Q: The target is the protease inhibitor Inh from Sulfitobacter litoralis: MKARVLKISLALALFAPVAAAAQSTTTTGDLSGTYHSVGMSCLKEKAGEAGGPVLIEPAGLKLAGLDCKFGGISSLARMSAVLIDASCMISGVPRTTRLFINQSPEGVTIVSRELGTFVLEKCG

The starting binder is a nanobody, numbered sequentially along its chain: QVQLQESGGGLVQAGGSLRLSCAASGNIFSINRMGWYRQAPGKERELVAGINNYGITSYADSVKGRFTISRDNAKNTVYLQMNSLKPEDTAVYYCAVVVRLGSVRPREKLYWGQGTQVTVSS

Predicted structure:
């Protein structure tokens, strides 16, 4: 498995750290794009429809049956991941959830206790 | 190996109802999503309805309000209740399930049923 590993930068008070490449922070902008799994279209205009892709934008995401707006966002150091407090519309009913979104070179994994787990690949 | 057994298709007059069933069996770690696709002659296969393991459903616009998907996790079975059927609903309906393979590095694999014919006469 090839994993993208954040290179470590460290600074310590009384000794020089061994400098590596700067550690980057994943944002929801970095996650933006269309994603799918087996059986799903990659056509962006179908996001939110049955069989359409998952669309991630800096302020929200859409998937079939679900439309979420992001509230509080926390980037997780060394994980290429974010935690998001989201407000989602499910069949016209608002529901709050916390999302964990982890990025890999191939796509994203989205985890929510209330909404389930979505293992997705980036659309071409 | 996963096998899908579909039932419930047939011939029905416009305005009628049918209920499709699909039971999944075999070496299944978990079922992440279940759904129904359909393919009419000369057309591409399209997703009709889907349901995930948390009960979130989605529907094609052409069937919203008329079709209802549900699942019975104890039986690994998905159902499609089709009401107010129209001649344009005529197609072969395919059960589809997406299963999780492995617990350490989970991957998804899509399995298809053999298809069941639904014919709606005017």

A: All the structures and binding outcomes discussed here are computed predictions, not measurements.

Q: Binder Arg105, in CDR3, has no steady contact with the target. Does R105K raise binding?

A: It doesn't; predicted binding is flat. Lysine finds no steady partner either, so this looks like a swap of positive charges at an undemanding position. Binder Leu47 loses its packing against target Gly51, at no evident cost. The starting design remains the parent sequence, the best so far, from which the next variant is made.

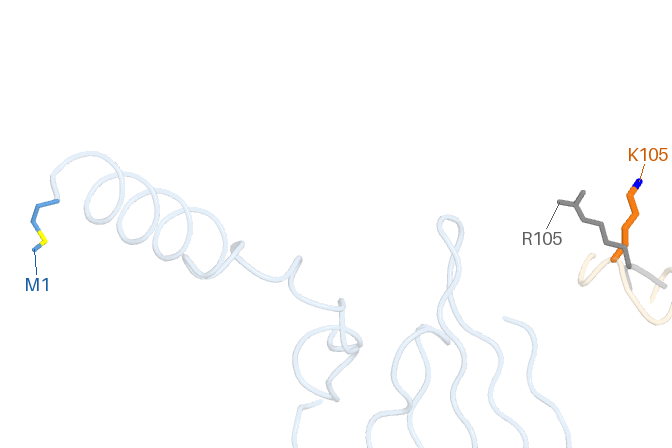
R105K is shown with the old side chain in gray, the new one in orange and target Met1 in blue. Dashes in these pictures mark polar contacts in a single prediction; the text follows the consensus of the predictions, so the two can differ.

Q: In CDR1, binder Arg33 hydrogen-bonds to the backbone of target Val38. Suppose R33T were present. Would the nanobody be a poorer binder?

A: Yes, it is predicted to be poorer, and the mutation is dropped. The variant has no reliable placement on the target, so its contacts are unknown. Threonine is probably too short to reach that backbone.

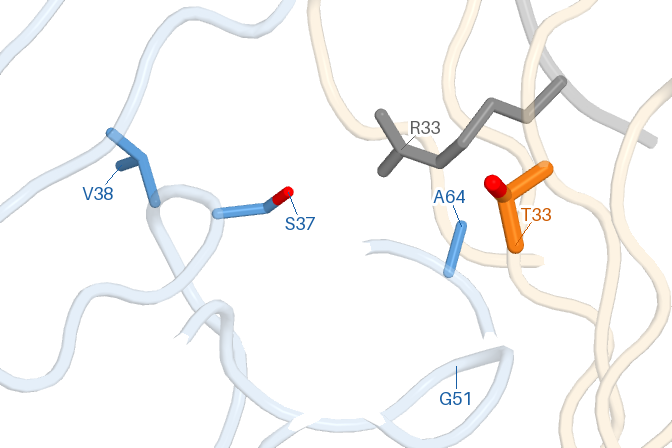
R33T is shown with target Ser37, Val38, Gly51 and Ala64.

Q: R33K replaces the same hydrogen-bonding arginine but keeps its charge. Does that make a weaker binder?

A: Yes, a weaker one in the prediction, so Arg33 stays. The binding geometry is again uncertain. Charge alone appears insufficient, perhaps because lysine's amine cannot match the reach and hydrogen-bonding geometry of arginine's flat guanidinium group.

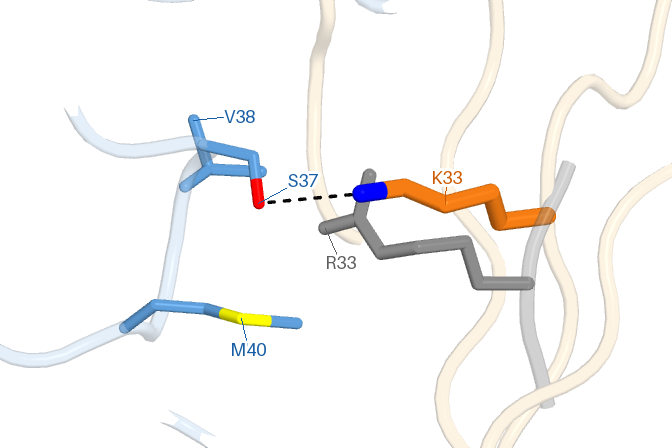
R33K is shown with target Ser37, Val38 and Met40.

Q: R33N offers an amide in place of the arginine that bonds to target Val38. True or false: this variant no longer binds as well as the parent sequence.

A: True, it is predicted to bind less well and is set aside. No dependable pose emerges. Asparagine can donate hydrogen bonds, but likely cannot span the distance that arginine does.

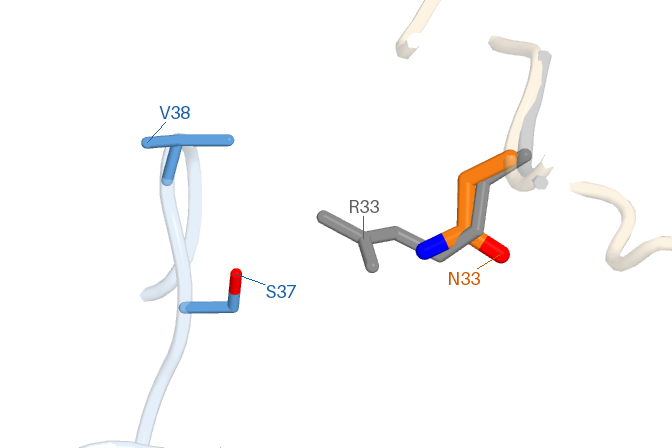
R33N, laid onto the parent sequence's pose, is shown with target Ser37 and Val38.

Q: Binder Val98, in CDR3, rests against target Val38. What is the verdict on V98D: tighter, looser or the same?

A: Looser, as modelled, so valine is retained. The complex is too uncertain to read contacts from, but a charged carboxylate pressed against a nonpolar side chain would plausibly shed water and get little in return.

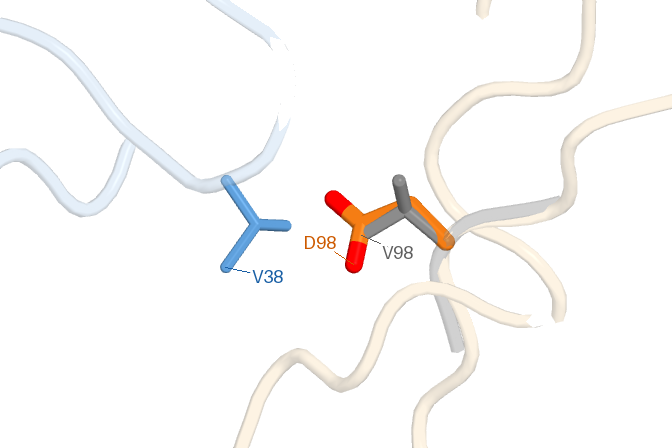
V98D, laid onto the parent sequence's pose, is shown with target Val38.

Q: Binder Tyr59, in CDR2, only grazes target Ala50. Would you expect Y59A to loosen the hold?

A: No, the predicted hold is about unchanged. Alanine grazes the same residue, which suggests that the aromatic ring adds little to the interface. With no gain, the parent sequence stays as it is.

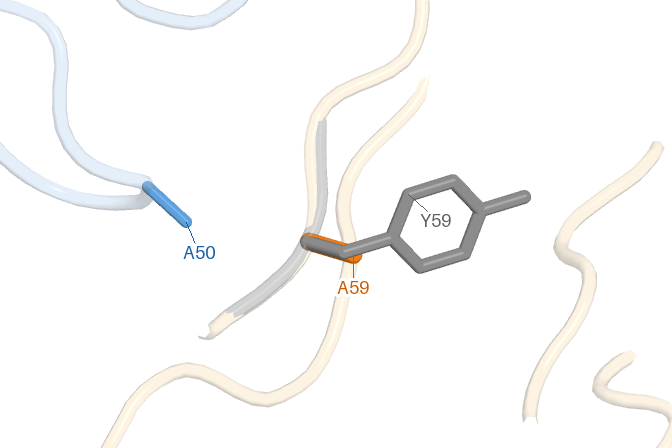
Y59A is shown with target Ala50.

Q: Binder Glu108, in CDR3, hydrogen-bonds to target Ser37. Say whether E108S raises binding.

A: It doesn't; it lowers predicted binding and is not kept. The variant cannot be placed with confidence. Serine is polar too, but lacks glutamate's length and charge, and either loss could matter.

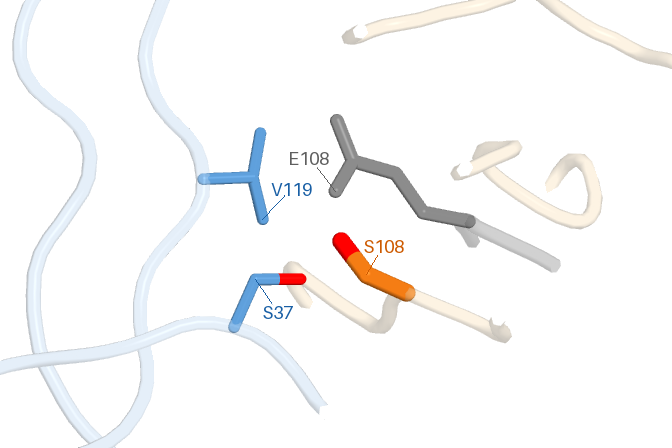
E108S is shown with target Ser37 and Val119.

Q: Binder Asn52, in CDR2, lightly brushes target Leu115 and Phe118. With N52K present, would this be a poorer binder?

A: Yes, a poorer one by the prediction, so asparagine stays. There is no trustworthy pose to explain why. A long, charged lysine may fit badly beside those two hydrophobic residues, so light contact need not mean room for change.

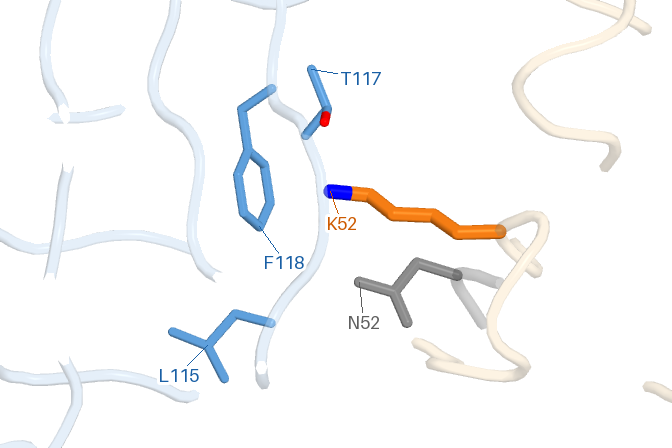
N52K is shown with target Leu115, Thr117 and Phe118.

Q: Binder Leu110, in CDR3, packs against target Val38. Can you tell me whether L110M weakens binding?

A: It is predicted to strengthen it, in fact. Met110 keeps the contact with target Val38 and also reaches Gly39. Its flexible, unbranched side chain probably follows this surface better while staying nonpolar. L110M joins the parent sequence.

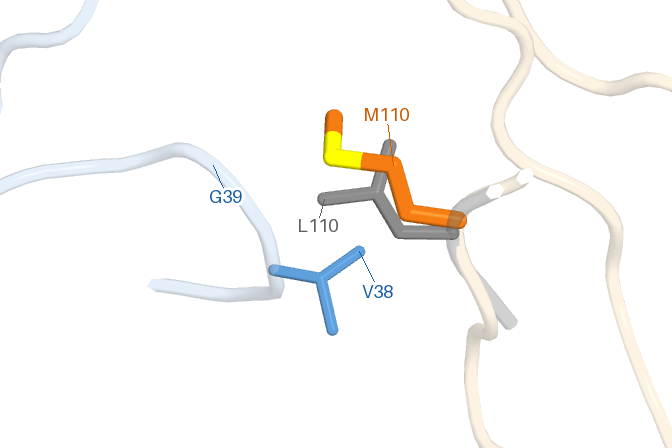
L110M is shown with target Val38 and Gly39.

Q: Binder Tyr54, in CDR2, lies against target Leu115 and Gly116. True or false: with Y54K, the nanobody binds less well than the parent sequence.

A: False; it is now predicted to bind better, and Y54K is carried forward. Lys54 keeps both contacts and adds a hydrogen bond to the backbone of target Arg113. Its carbon chain seems to stand in for the ring while its amine reaches a carbonyl.

Other shifts may contribute. Binder Leu47 gains packing against target Met40, and binder Ser58 loses its packing against target Ala50. Binder Glu108 gives up its hydrogen bond to target Ser37 and settles against target Val119.

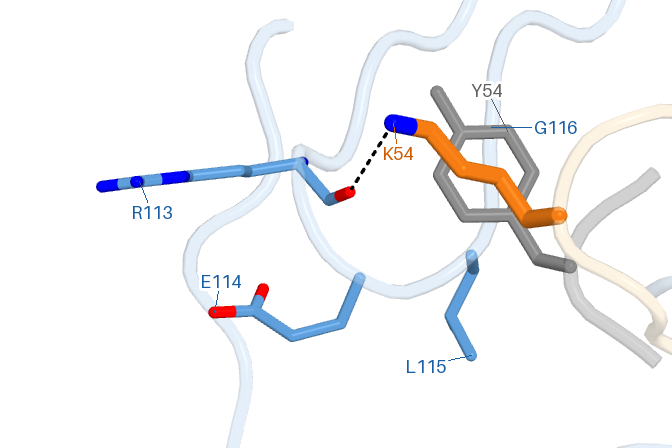
Y54K is shown with target Arg113, Glu114, Leu115 and Gly116.

Q: Binder Ser58, in CDR2, now only skims target Ala50 and Ala64. Give a verdict on S58D: tighter, looser or the same?

A: Far looser in the prediction, so serine stays. No reliable binding arrangement emerges. Aspartate may be crowded here, or poorly solvated beside two alanines whose methyl groups offer its charge no partner.

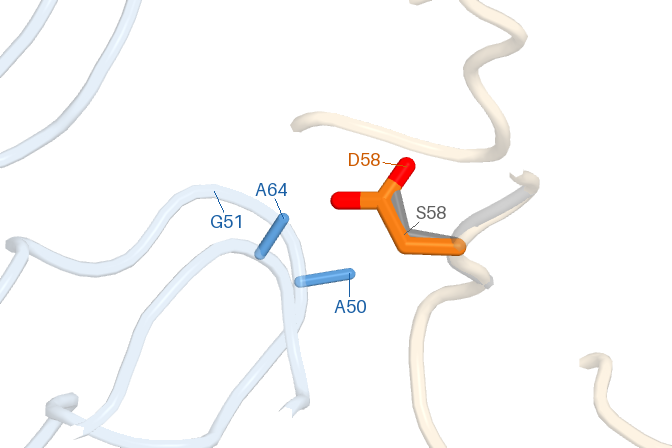
S58D, laid onto the parent sequence's pose, is shown with target Ala50, Gly51 and Ala64.

Q: Binder Arg100, in CDR3, makes only glancing contact with target Thr117. Would you expect R100L to loosen the hold?

A: No, it greatly tightens the predicted hold. Leu100 packs against target Thr117, and binder Lys54 gains contact with target Glu114. A compact nonpolar side chain probably suits threonine's methyl group and avoids the cost of partly burying a charge. R100L enters the parent sequence alongside L110M and Y54K.

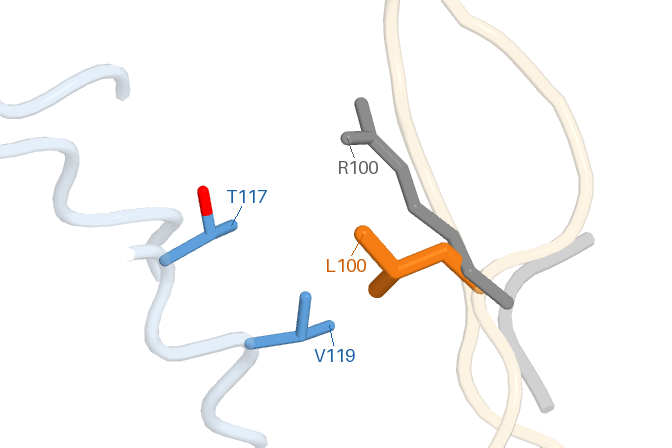
R100L is shown with target Thr117 and Val119.

Q: Binder Arg33 still bonds to the backbone of target Val38. Does R33M raise binding?

A: It doesn't; computed binding falls, and arginine is kept. Met33 lies against target Met40, and binder Leu100 gains contact with target Val119, but the backbone hydrogen bond is gone. Since threonine, lysine and asparagine also fall short, the position seems to need arginine's particular combination of reach and hydrogen-bond donors.

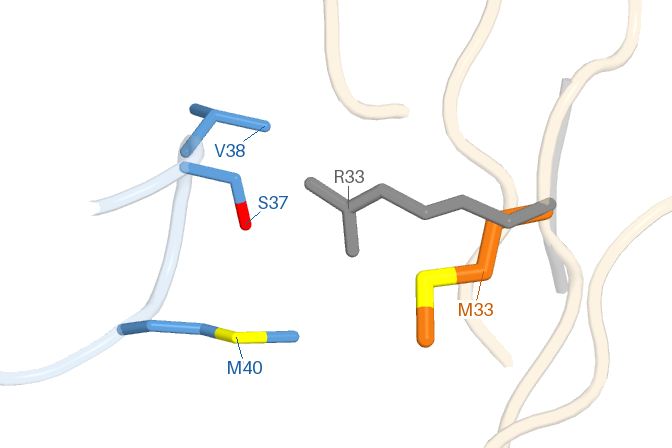
R33M is shown with target Ser37, Val38 and Met40.

Q: Binder Lys54 bonds to the backbone of target Arg113 and lies along Glu114, Leu115 and Gly116. Suppose K54R were present. Would binding be poorer?

A: No, it is predicted to be about as good as before. Arg54 makes the same hydrogen bond and the same packing contacts, so either long, positive donor appears to serve. The parent sequence keeps lysine.

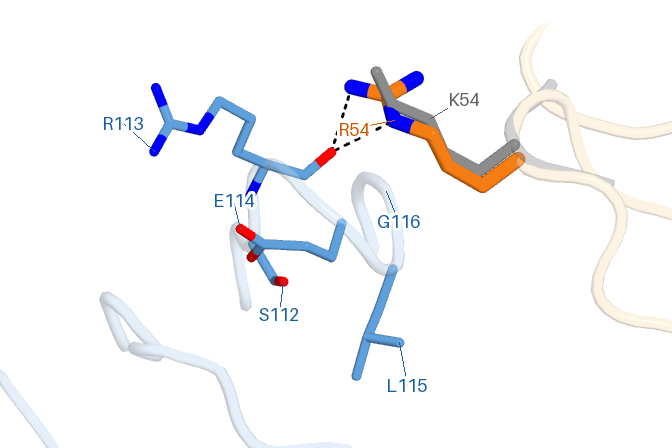
K54R is shown with target Ser112 through Gly116.

Q: Binder Asn53, in CDR2, just brushes target Gly116. Does N53T make a weaker binder?

A: Not weaker, just about equivalent as modelled. Thr53 has no steady target contact, which suggests that the original touch matters little. The mutation is not carried forward.

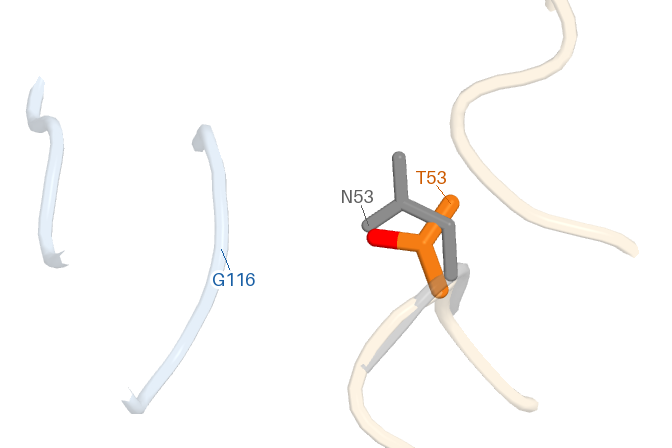
N53T is shown with target Gly116.

Q: Binder Arg107, in CDR3, has a faint contact with target Val119. True or false: with R107K, binding falls below that of the parent sequence.

A: False; it is predicted to bind about as well. Lys107 grazes target Glu106 and Val119, apparently too lightly for the opposite charge of the glutamate to help. The parent sequence is unchanged.

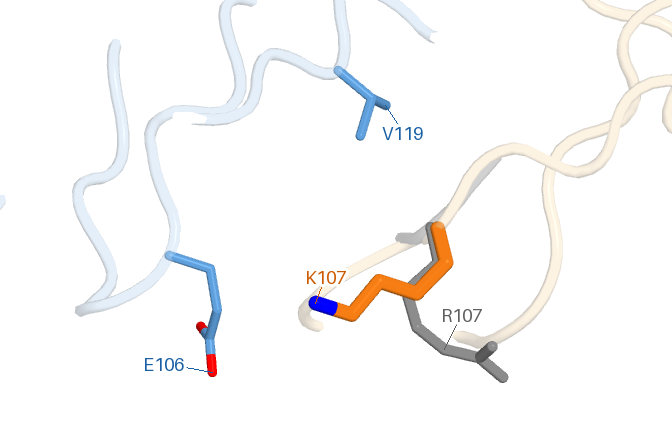
R107K is shown with target Glu106 and Val119.

Q: Which design is the best overall?

A: The one carrying Y54K, R100L and L110M. It has a confidently modelled interface and is predicted to bind far better than the starting nanobody.

Its sequence is: QVQLQESGGGLVQAGGSLRLSCAASGNIFSINRMGWYRQAPGKERELVAGINNKGITSYADSVKGRFTISRDNAKNTVYLQMNSLKPEDTAVYYCAVVVLLGSVRPREKMYWGQGTQVTVSS

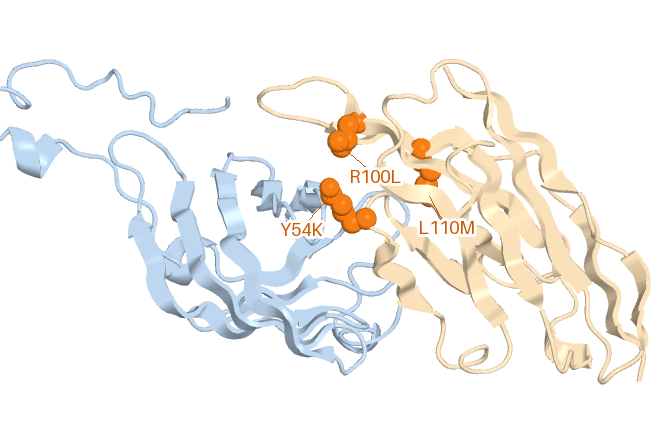
The whole final complex is shown with the target in pale blue, the binder in pale orange and the side chains from Y54K, R100L and L110M as orange spheres.

Q: What does this target want from a binder?

A: The predictions favor hydrogen bonds to the target's backbone, flanked by nonpolar packing, along two stretches. At target Val38 and Gly39, binder Arg33 and framework Tyr37 supply the bonds, while Val98 and Met110 supply the packing. Arginine is preferred to every replacement tried at position 33, and methionine to leucine at 110. Binder Glu108, which ends up against target Val38 and Val119, is preferred to a short serine.

Along target Arg113 to Thr117, binder Asn32, Asn52 and Lys54 bond to the backbone, while Ile56 and Leu100 pack. Position 54 favors a long, positive donor, either lysine or arginine, and position 100 strongly favors nonpolar leucine over arginine. The roles of binder Asn32, Tyr37 and Ile56, and of Leu47 against target Ala50 and Gly51, rest on modelled contacts alone, since no variant changes them.

The swaps tried at binder positions 53, 59, 105 and 107 make little predicted difference. What the predictions disfavor is giving up Arg33 or placing charge beside nonpolar target residues, as with lysine at binder position 52, aspartate at 98 and especially aspartate at 58.